# Designing a helical minibinder against a DUF4411 protein

The target is a DUF4411 family protein from the archaeon Methanobrevibacter.

Target sequence: MCFIIDTDSLIHLKRNYPTNVFISLWDNIEDMILNKELISLKEVQTELSTEDRNFWTTFHDMTGNFFIDASNEEMDNLKELEGFKVYDTLWCDGESLADPILICVGLHNDYTIITQENQRSEMRIPFVCNKLGVNYLNTNQFFENQNWKF

Starting binder sequence: MSREEYERLKQEALEKLRRKFRKFKKHVKAEGEVDDEYLNNFYEKLRSEIENVPESSSEEEVEAKLREAIKKIASKMIDFLQEARAKKAAQ

In silico complex, binder last:
Amino acid sequence: MCFIIDTDSLIHLKRNYPTNVFISLWDNIEDMILNKELISLKEVQTELSTEDRNFWTTFHDMTGNFFIDASNEEMDNLKELEGFKVYDTLWCDGESLADPILICVGLHNDYTIITQENQRSEMRIPFVCNKLGVNYLNTNQFFENQNWKF
Amino acid sequence: MSREEYERLKQEALEKLRRKFRKFKKHVKAEGEVDDEYLNNFYEKLRSEIENVPESSSEEEVEAKLREAIKKIASKMIDFLQEARAKKAAQ
Repeated sequence: MCFIIDTDSLIHLKRNYPTNVFISLWDNIEDMILNKELISLKEVQTELSTEDRNFWTTFHDMTGNFFIDASNEEMDNLKELEGFKVYDTLWCDGESLADPILICVGLHNDYTIITQENQRSEMRIPFVCNKLGVNYLNTNQFFENQNWKF
Repeated sequence: MSREEYERLKQEALEKLRRKFRKFKKHVKAEGEVDDEYLNNFYEKLRSEIENVPESSSEEEVEAKLREAIKKIASKMIDFLQEARAKKAAQ
């Protein structure tokens, strides 16, 4: 099972789970990244602030594989979403380039998306995922899914 | 709808495009160096999709055509990003 994680979830993990306190959590995250079970996108990396980007880039440098490029096939599938009104809201009204690509990669590969429920407008990854049949979890649900206890 | 309302909707779409394009440029430049004149020419093509939406007394018709323009813009941005990645891979 592979998980793909969005920008807000990376920020949330870094800010809410200090590495010197949640040692087992960060060991588990590192192991999943090493095993290619937890990934993100280059577009997510680009959207992170410098401090957050530097933190998460160390995982990418260690593995060579955390922030991936979406394939041409995955990016072409993004165009197939043009027929859905929810695509227009996410793509045209939303501010993130990464979110639509992340959903498309999740849909194409049957990955589970890790995302927060926070709303910034009418843009919602969970809403789009529900319409497209893409599985998603927030960070607490992700921990439960993996049976991680801290 | 009045001409003033049509112009307002169109200008709102153009300003939204301007903000999205600024962010889009960041992603394209992450793939490698890109000529600024080439990017400006691309931006003008995207602007024309919105500028060319005809005026109509029907607010619903204008909104539908603006939505179609936005869809074309999104598709062209993805094509551009894929081309930038292809050039990087060839280097």

The site on the target combines a nonpolar patch, including Met75, Trp91 and Leu97, with many acidic residues, among them Glu43, Asp69, Asp76, Asp93 and Glu95. Target Lys42 and Lys79 supply positive charge. The 91-residue binder meets this surface with its first and third helices.

Every structure and every effect on binding described here comes from computation, not experiment. Each trial mutates the template, meaning the best design so far, and is judged against it.

## Trial 1: Position 81

With isoleucine in place of binder Leu81, the complex is predicted to be far less stable. Leu81, in helix 3, only grazes target Glu43 and Met75, yet the variant has no reliable bound pose. Isoleucine branches closer to the backbone and favors helices less, so shape may matter here as well as hydrophobicity. Leucine stays.

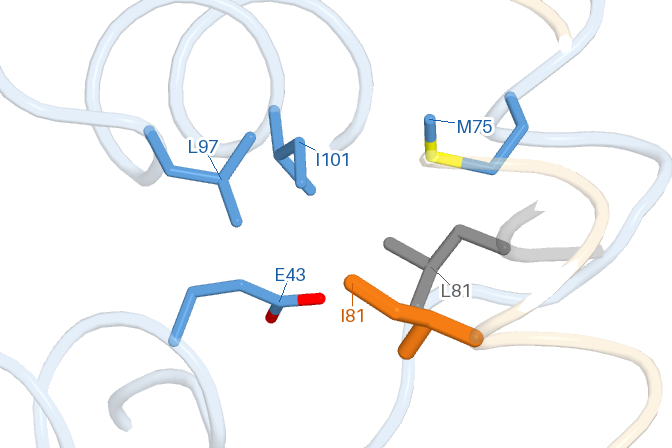
Isoleucine (orange) in place of binder Leu81 (gray), with target Glu43, Met75, Leu97 and Ile101 (blue). Only one of the repeated predictions is pictured each time, with dashes for its possible hydrogen bonds; the text follows the consensus of the predictions, so the two can differ.

## Trial 2: Position 23

With glutamate in place of binder Lys23, the complex shows greatly impaired predicted binding. The helix 1 lysine lies against target Glu95, whereas the variant cannot be placed with confidence. Repulsion between the two carboxylates is a plausible cause, and the template keeps lysine.

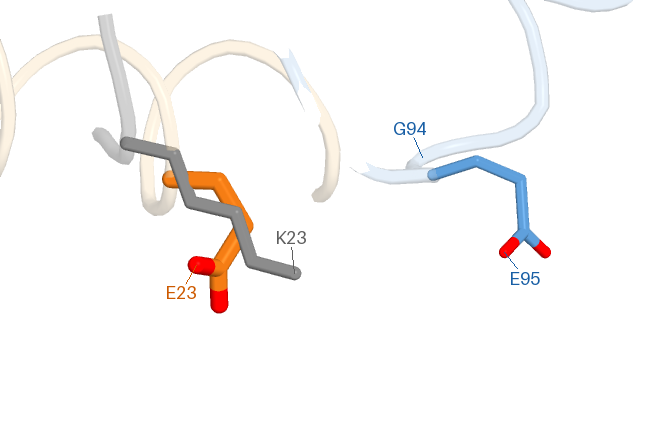
Glutamate in place of binder Lys23, with target Gly94 and Glu95.

## Trial 3: Positions 16, 75 and 85

Once the binder has asparagine in place of Lys16, lysine in place of Ser75 and valine in place of Arg85, the modelled interaction weakens sharply. In the template, Lys16 and Arg85 form salt bridges with target Asp93 and Glu43 respectively, and Ser75 brushes target Lys79. The variant has no dependable pose and is dropped. Lost charge pairing or new repulsion between lysines could be responsible.

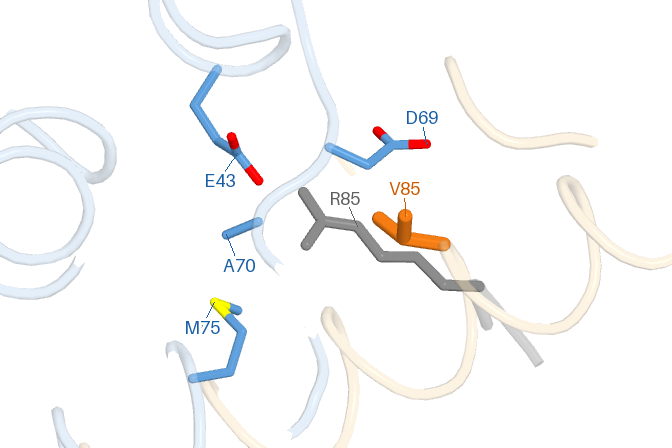
Valine in place of binder Arg85, overlaid on the template's pose, with target Glu43, Asp69, Ala70 and Met75.

## Trial 4: Position 12

Arginine in place of binder Glu12 raises predicted affinity. Neither side chain at this helix 1 position touches the target steadily. Elsewhere, binder Arg67 and Met77 lose their packing against target Asp88 and Trp91, so the contacts do not explain the gain. A more positive binder may simply suit an acidic site. This variant becomes the template.

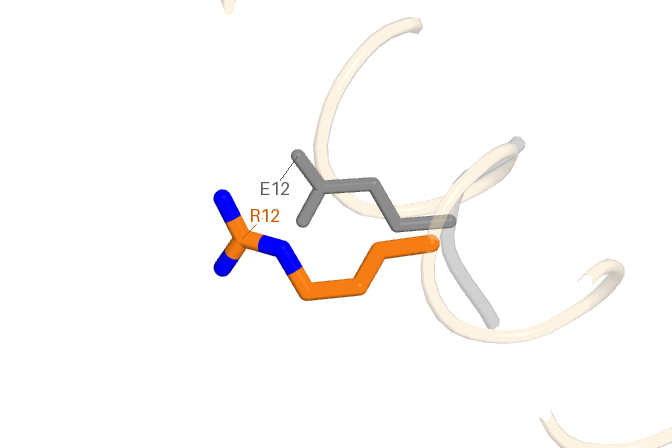
Arginine in place of binder Glu12, with no target residue near enough to show.

## Trial 5: Position 74

The variant with valine in place of binder Ala74 is predicted to associate less readily than the template. Both residues sit against target Trp91 from helix 3. Valine adds bulk without finding a new partner, and a small side chain probably lets the helix settle better against the indole ring. Alanine stays.

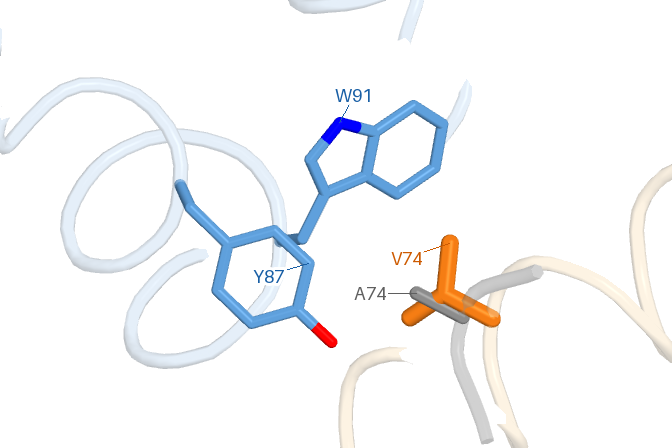
Valine in place of binder Ala74, with target Tyr87 and Trp91.

## Trial 6: Position 16

With arginine in place of binder Lys16, the modelled complex is less stable. Either side chain reaches from helix 1 to form a salt bridge with target Asp93, leaving the difference unexplained. Conserving a charge pair does not guarantee an equal result. The template is unchanged.

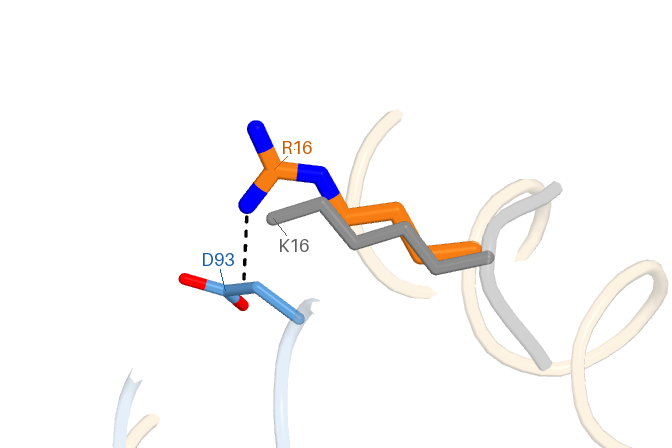
Arginine in place of binder Lys16, with target Asp93.

## Trial 7: Positions 19, 31 and 69

With serine in place of Arg19, aspartate in place of Glu31 and leucine in place of Ala69, the binder shows severely impaired predicted binding. In the template, Arg19 forms a salt bridge with target Glu95, Glu31 lies near the like-charged target Asp69, and binder Ala69 makes no lasting contact. No trustworthy pose emerges for the variant, and this trial alone cannot single out a cause. The combination is discarded.

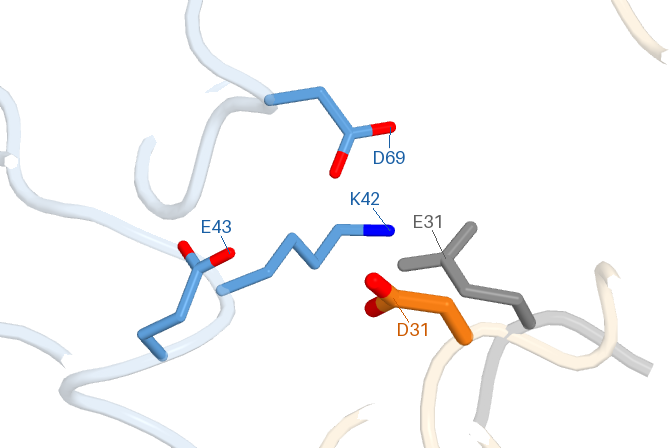
Aspartate in place of binder Glu31, with target Lys42, Glu43 and Asp69.

## Trial 8: Position 82

Once arginine is introduced in place of binder Gln82, the predicted interaction weakens greatly. Arginine keeps this helix 3 position's contact with target Met75 and adds a salt bridge to target Asp76, but also approaches the positive target Lys79. Binder His27 and Ile78 lose their packing against target Glu47 and Lys79. A neutral amide seems better suited to this spot of mixed charge, and glutamine stays.

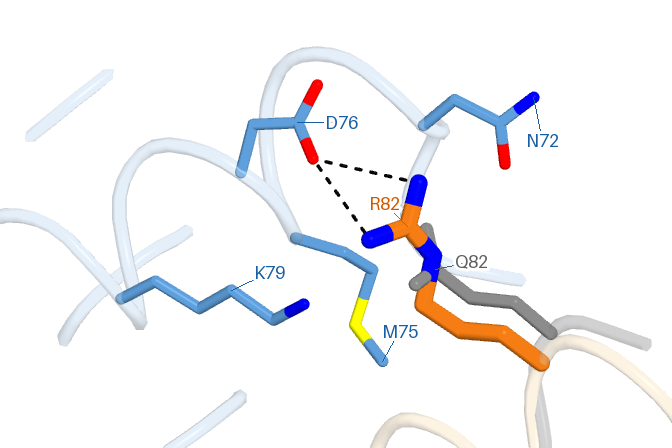
Arginine in place of binder Gln82, with target Asn72, Met75, Asp76 and Lys79.

## Trial 9: Positions 3, 31 and 69

Lysine in place of Arg3, aspartate in place of Glu31 and leucine in place of Ala69 send the binder's predicted affinity steeply down. Of the original residues, only Glu31 has a steady neighbor across the interface, target Asp69. The variant's placement is uncertain, and it is set aside. Suspicion falls on the two mutations shared with trial 7.

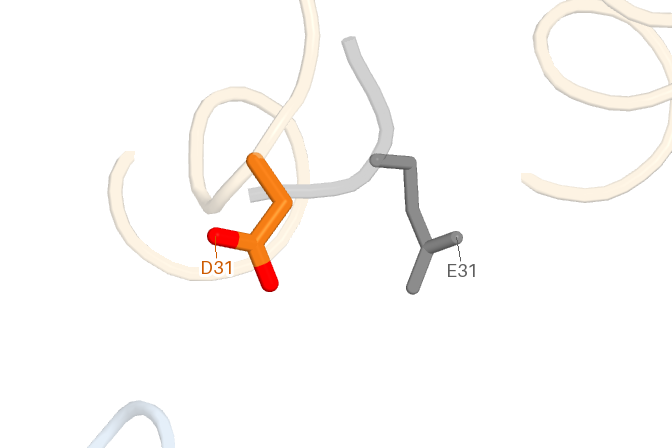
Aspartate in place of binder Glu31, overlaid on the template's pose, with no target residue near enough to show.

## Trial 10: Positions 19, 31 and 50

The binder with serine in place of Arg19, aspartate in place of Glu31 and leucine in place of Ile50 is predicted to associate far more readily, and becomes the template. Ser19 gives up the salt bridge to target Glu95, while Asp31 gains one to target Lys42, though it remains near target Asp69. Position 50, in helix 2, makes no steady target contact before or after.

Elsewhere, the backbone of binder Ala30 now hydrogen-bonds to target Lys42, and binder Lys23 and Arg67 gain packing against target Leu97 and Cys92. Binder Lys16 loses its salt bridge. No single mutation can take the credit. The contrast with trial 7 suggests that Leu69 harms the binder, that Leu50 helps it, or both.

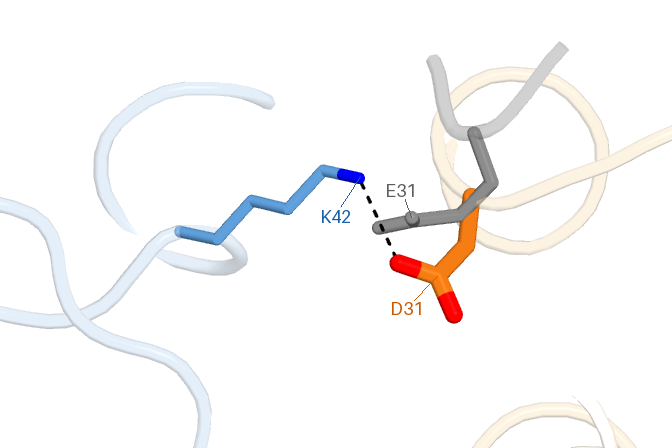
Aspartate in place of binder Glu31, with target Lys42.

## Trial 11: Positions 26, 67 and 70

With methionine in place of Lys26, alanine in place of Arg67 and valine in place of Ile70 in the binder, the complex is predicted to be about equally stable. Met26 still rests against target Thr46, losing a hydrogen bond to its backbone but removing a positive charge near target Arg53. Ala67 loses a salt bridge to target Asp93 and scarcely reaches target Cys92, while Val70 preserves contact with target Trp91 and Cys92. Gains and losses may cancel, and the template stands.

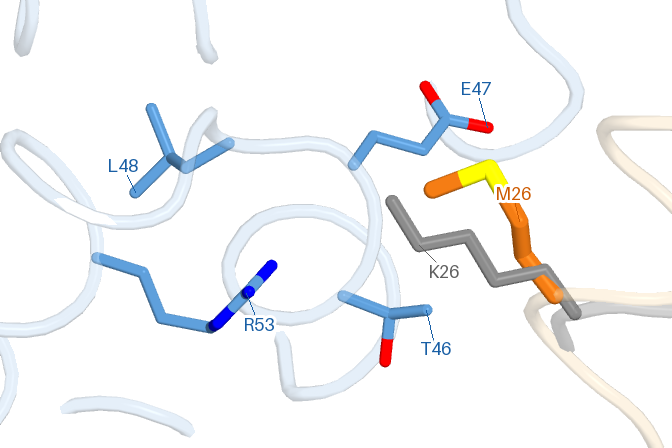
Methionine in place of binder Lys26, with target Thr46, Glu47, Leu48 and Arg53.

## Trial 12: Positions 30, 70 and 77

With valine in place of Ala30, valine in place of Ile70 and arginine in place of Met77, the binder shows much poorer predicted binding. In the template, these positions meet target Lys42, Trp91 and Leu97 respectively; the variant yields no convincing pose and is dropped. Since Val70 is tolerated in trial 11, likelier causes are a charge pushed into the nonpolar patch at position 77 or a branched residue in helix 1.

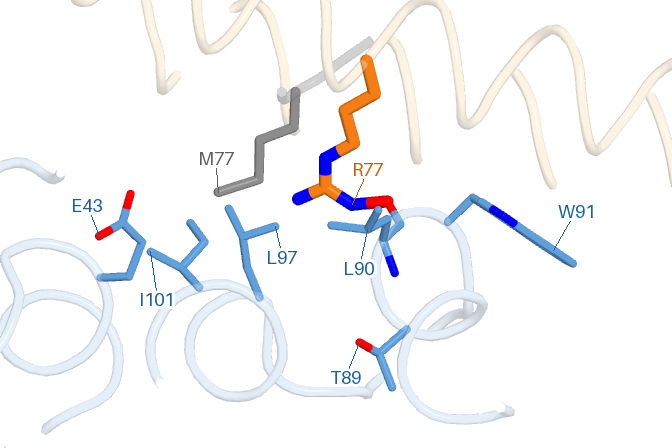
Arginine in place of binder Met77, with target Glu43, Trp91, Leu97 and Ile101.

## Trial 13: Positions 24, 30 and 85

Once the binder carries leucine in place of Phe24, proline in place of Ala30 and lysine in place of Arg85, the computed interaction weakens drastically. Leu24 makes fuller contact with target Leu97, and Lys85 retains salt bridges to target Glu43 and Asp69, though not the hydrogen bond to target Ala70. Binder positions 30 and 31 lose their links to target Lys42, and binder Lys26 its hydrogen bond to target Thr46. Proline may distort helix 1, but it is not tested alone. None of these mutations is kept.

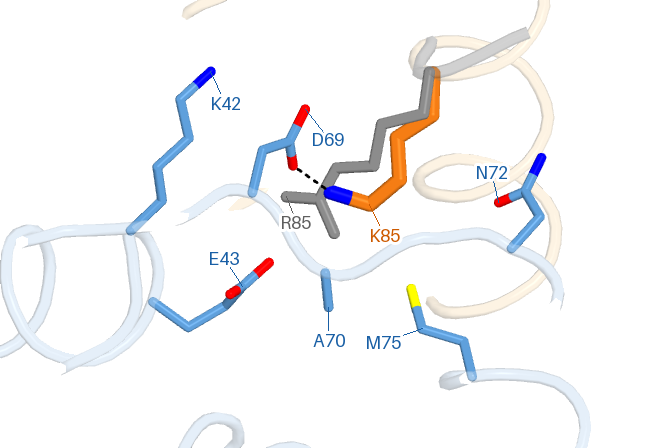
Lysine in place of binder Arg85, with target Glu43, Asp69, Ala70 and Met75.

## Trial 14: Positions 23, 24 and 82

Arginine in place of Lys23, glutamine in place of Phe24 and leucine in place of Gln82 greatly lower the binder's predicted affinity. Arg23 holds on to target Glu95 but loses target Leu97, and Gln24 only skims the nonpolar patch. Leu82 still touches target Met75 but cannot reproduce glutamine's hydrogen bonds to target Asn72, Asp76 and Lys79. Losing that network probably contributes, in keeping with trial 8. The template is retained.

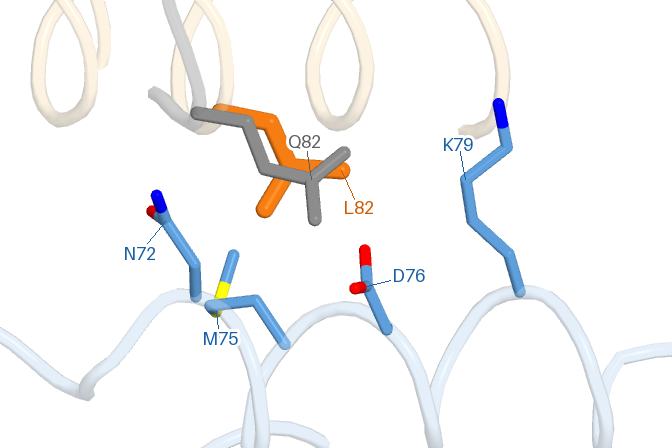
Leucine in place of binder Gln82, with target Asn72, Met75, Asp76 and Lys79.

## Trial 15: Positions 70, 81 and 86

The binder with leucine in place of Ile70, methionine in place of Leu81 and glycine in place of Ala86 is expected to associate far less readily. Leu70 loses contact with target Trp91 and Cys92, Met81 keeps target Glu43 but loses target Met75, and Gly86 gives up a faint touch on target Asn72. Helix 3 apparently fits less snugly, and glycine may also destabilize it. The variant is dropped.

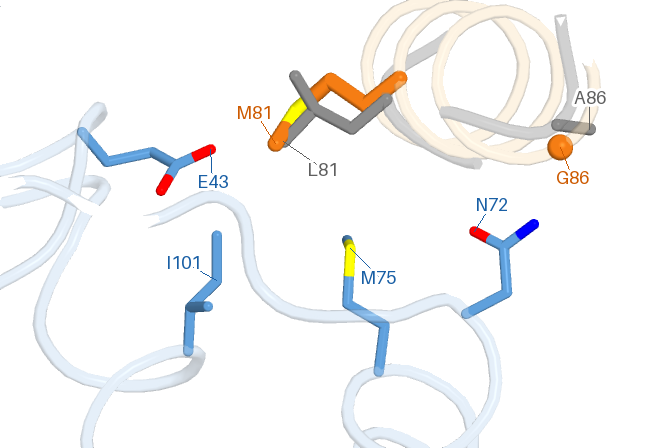
Methionine in place of binder Leu81 and glycine in place of binder Ala86, with target Glu43, Asn72, Met75 and Ile101.

## Trial 16: Position 77

With tryptophan in place of binder Met77, the modelled complex is about as stable as before. Methionine lies against target Leu97, and the larger ring also reaches target Glu43, Trp91 and Ile101. Binder Lys20 gains a hydrogen bond to the backbone of target Glu95, while binder Ala30 loses its bond to target Lys42. There seems to be room for bulk here but no net reward, and methionine stays.

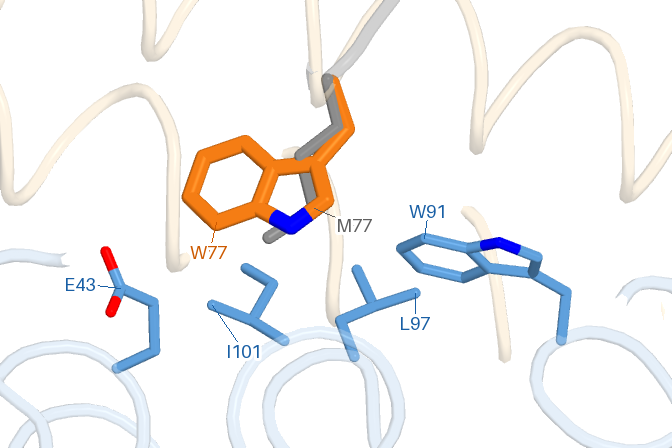
Tryptophan in place of binder Met77, with target Glu43, Trp91, Leu97 and Ile101.

## Trial 17: Positions 6, 16 and 31

With phenylalanine in place of Tyr6, arginine in place of Lys16 and glutamate in place of Asp31, the binder shows improved predicted binding, and all three helix 1 mutations are kept. Position 6 has no steady target contact either way, and Arg16 gains only a light touch on target Cys92. Glu31 loses the salt bridge to target Lys42 and lies near the acidic target Glu43 and Asp69. These contacts do not account for the gain. Arg16 is unfavorable alone in trial 6, so either its context matters or the other mutations outweigh it.

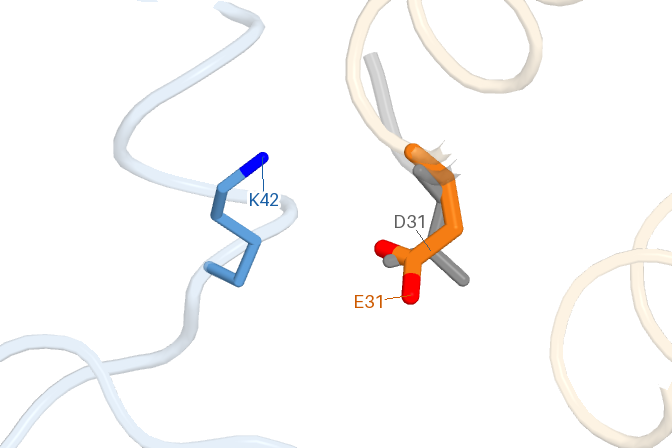
Glutamate in place of binder Asp31, with target Lys42.

## What this target wants from a binder

The best design overall comes from trial 17: MSREEFERLKQRALERLRSKFRKFKKHVKAEGEVDDEYLNNFYEKLRSELENVPESSSEEEVEAKLREAIKKIASKMIDFLQEARAKKAAQ

It is predicted to bind far better than the starting binder, with a confidently modelled interface. It carries forward Phe6, Arg12, Arg16, Ser19 and Leu50, while position 31 has returned to glutamate. None of these five mutations supplies a main interface contact, so any benefit is probably indirect.

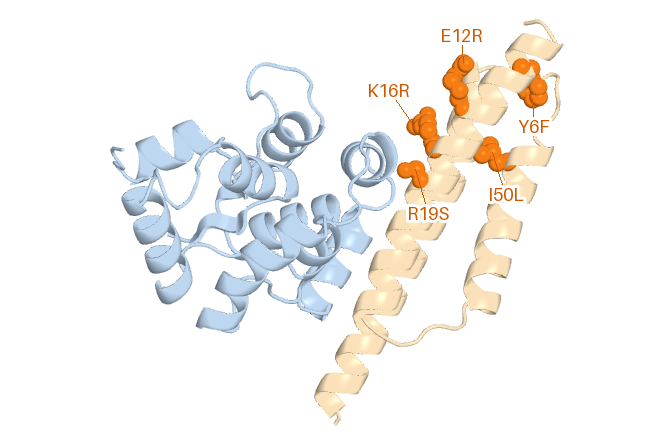
The whole final complex, with the target pale blue, the binder pale orange and side chains that differ from the start as orange spheres.

The predictions favor a closely fitted nonpolar face on binder helix 3, where Ile70, Ala74, Met77, Ile78 and Leu81 cover the patch around target Met75, Trp91 and Leu97. Position 74 does better small and position 81 as leucine, whereas position 77 accepts a large aromatic ring.

Around this face, the favored design uses neutral Gln82 to hydrogen-bond with target Asn72, Asp76 and Lys79. Binder Arg67, Lys71 and Arg85 pair with target acids, although Arg67 appears replaceable, and binder Asp79 pairs with target Lys79. On binder helix 1, Lys20 and Lys23 lie along the target loop containing Glu95, while binder Lys26, His27 and Ala30 engage the target helix from Lys42 to Glu47.

The predictions argue against an acid at binder position 23, arginine at 82, and branching next to the backbone at 74 or 81. Less certainly, because they appear only in combinations, they also disfavor proline at 30, leucine at 69, 70 or 82, and arginine at 77. An added salt bridge or a broader contact does not by itself improve predicted binding, so each side chain must be judged by everything around it.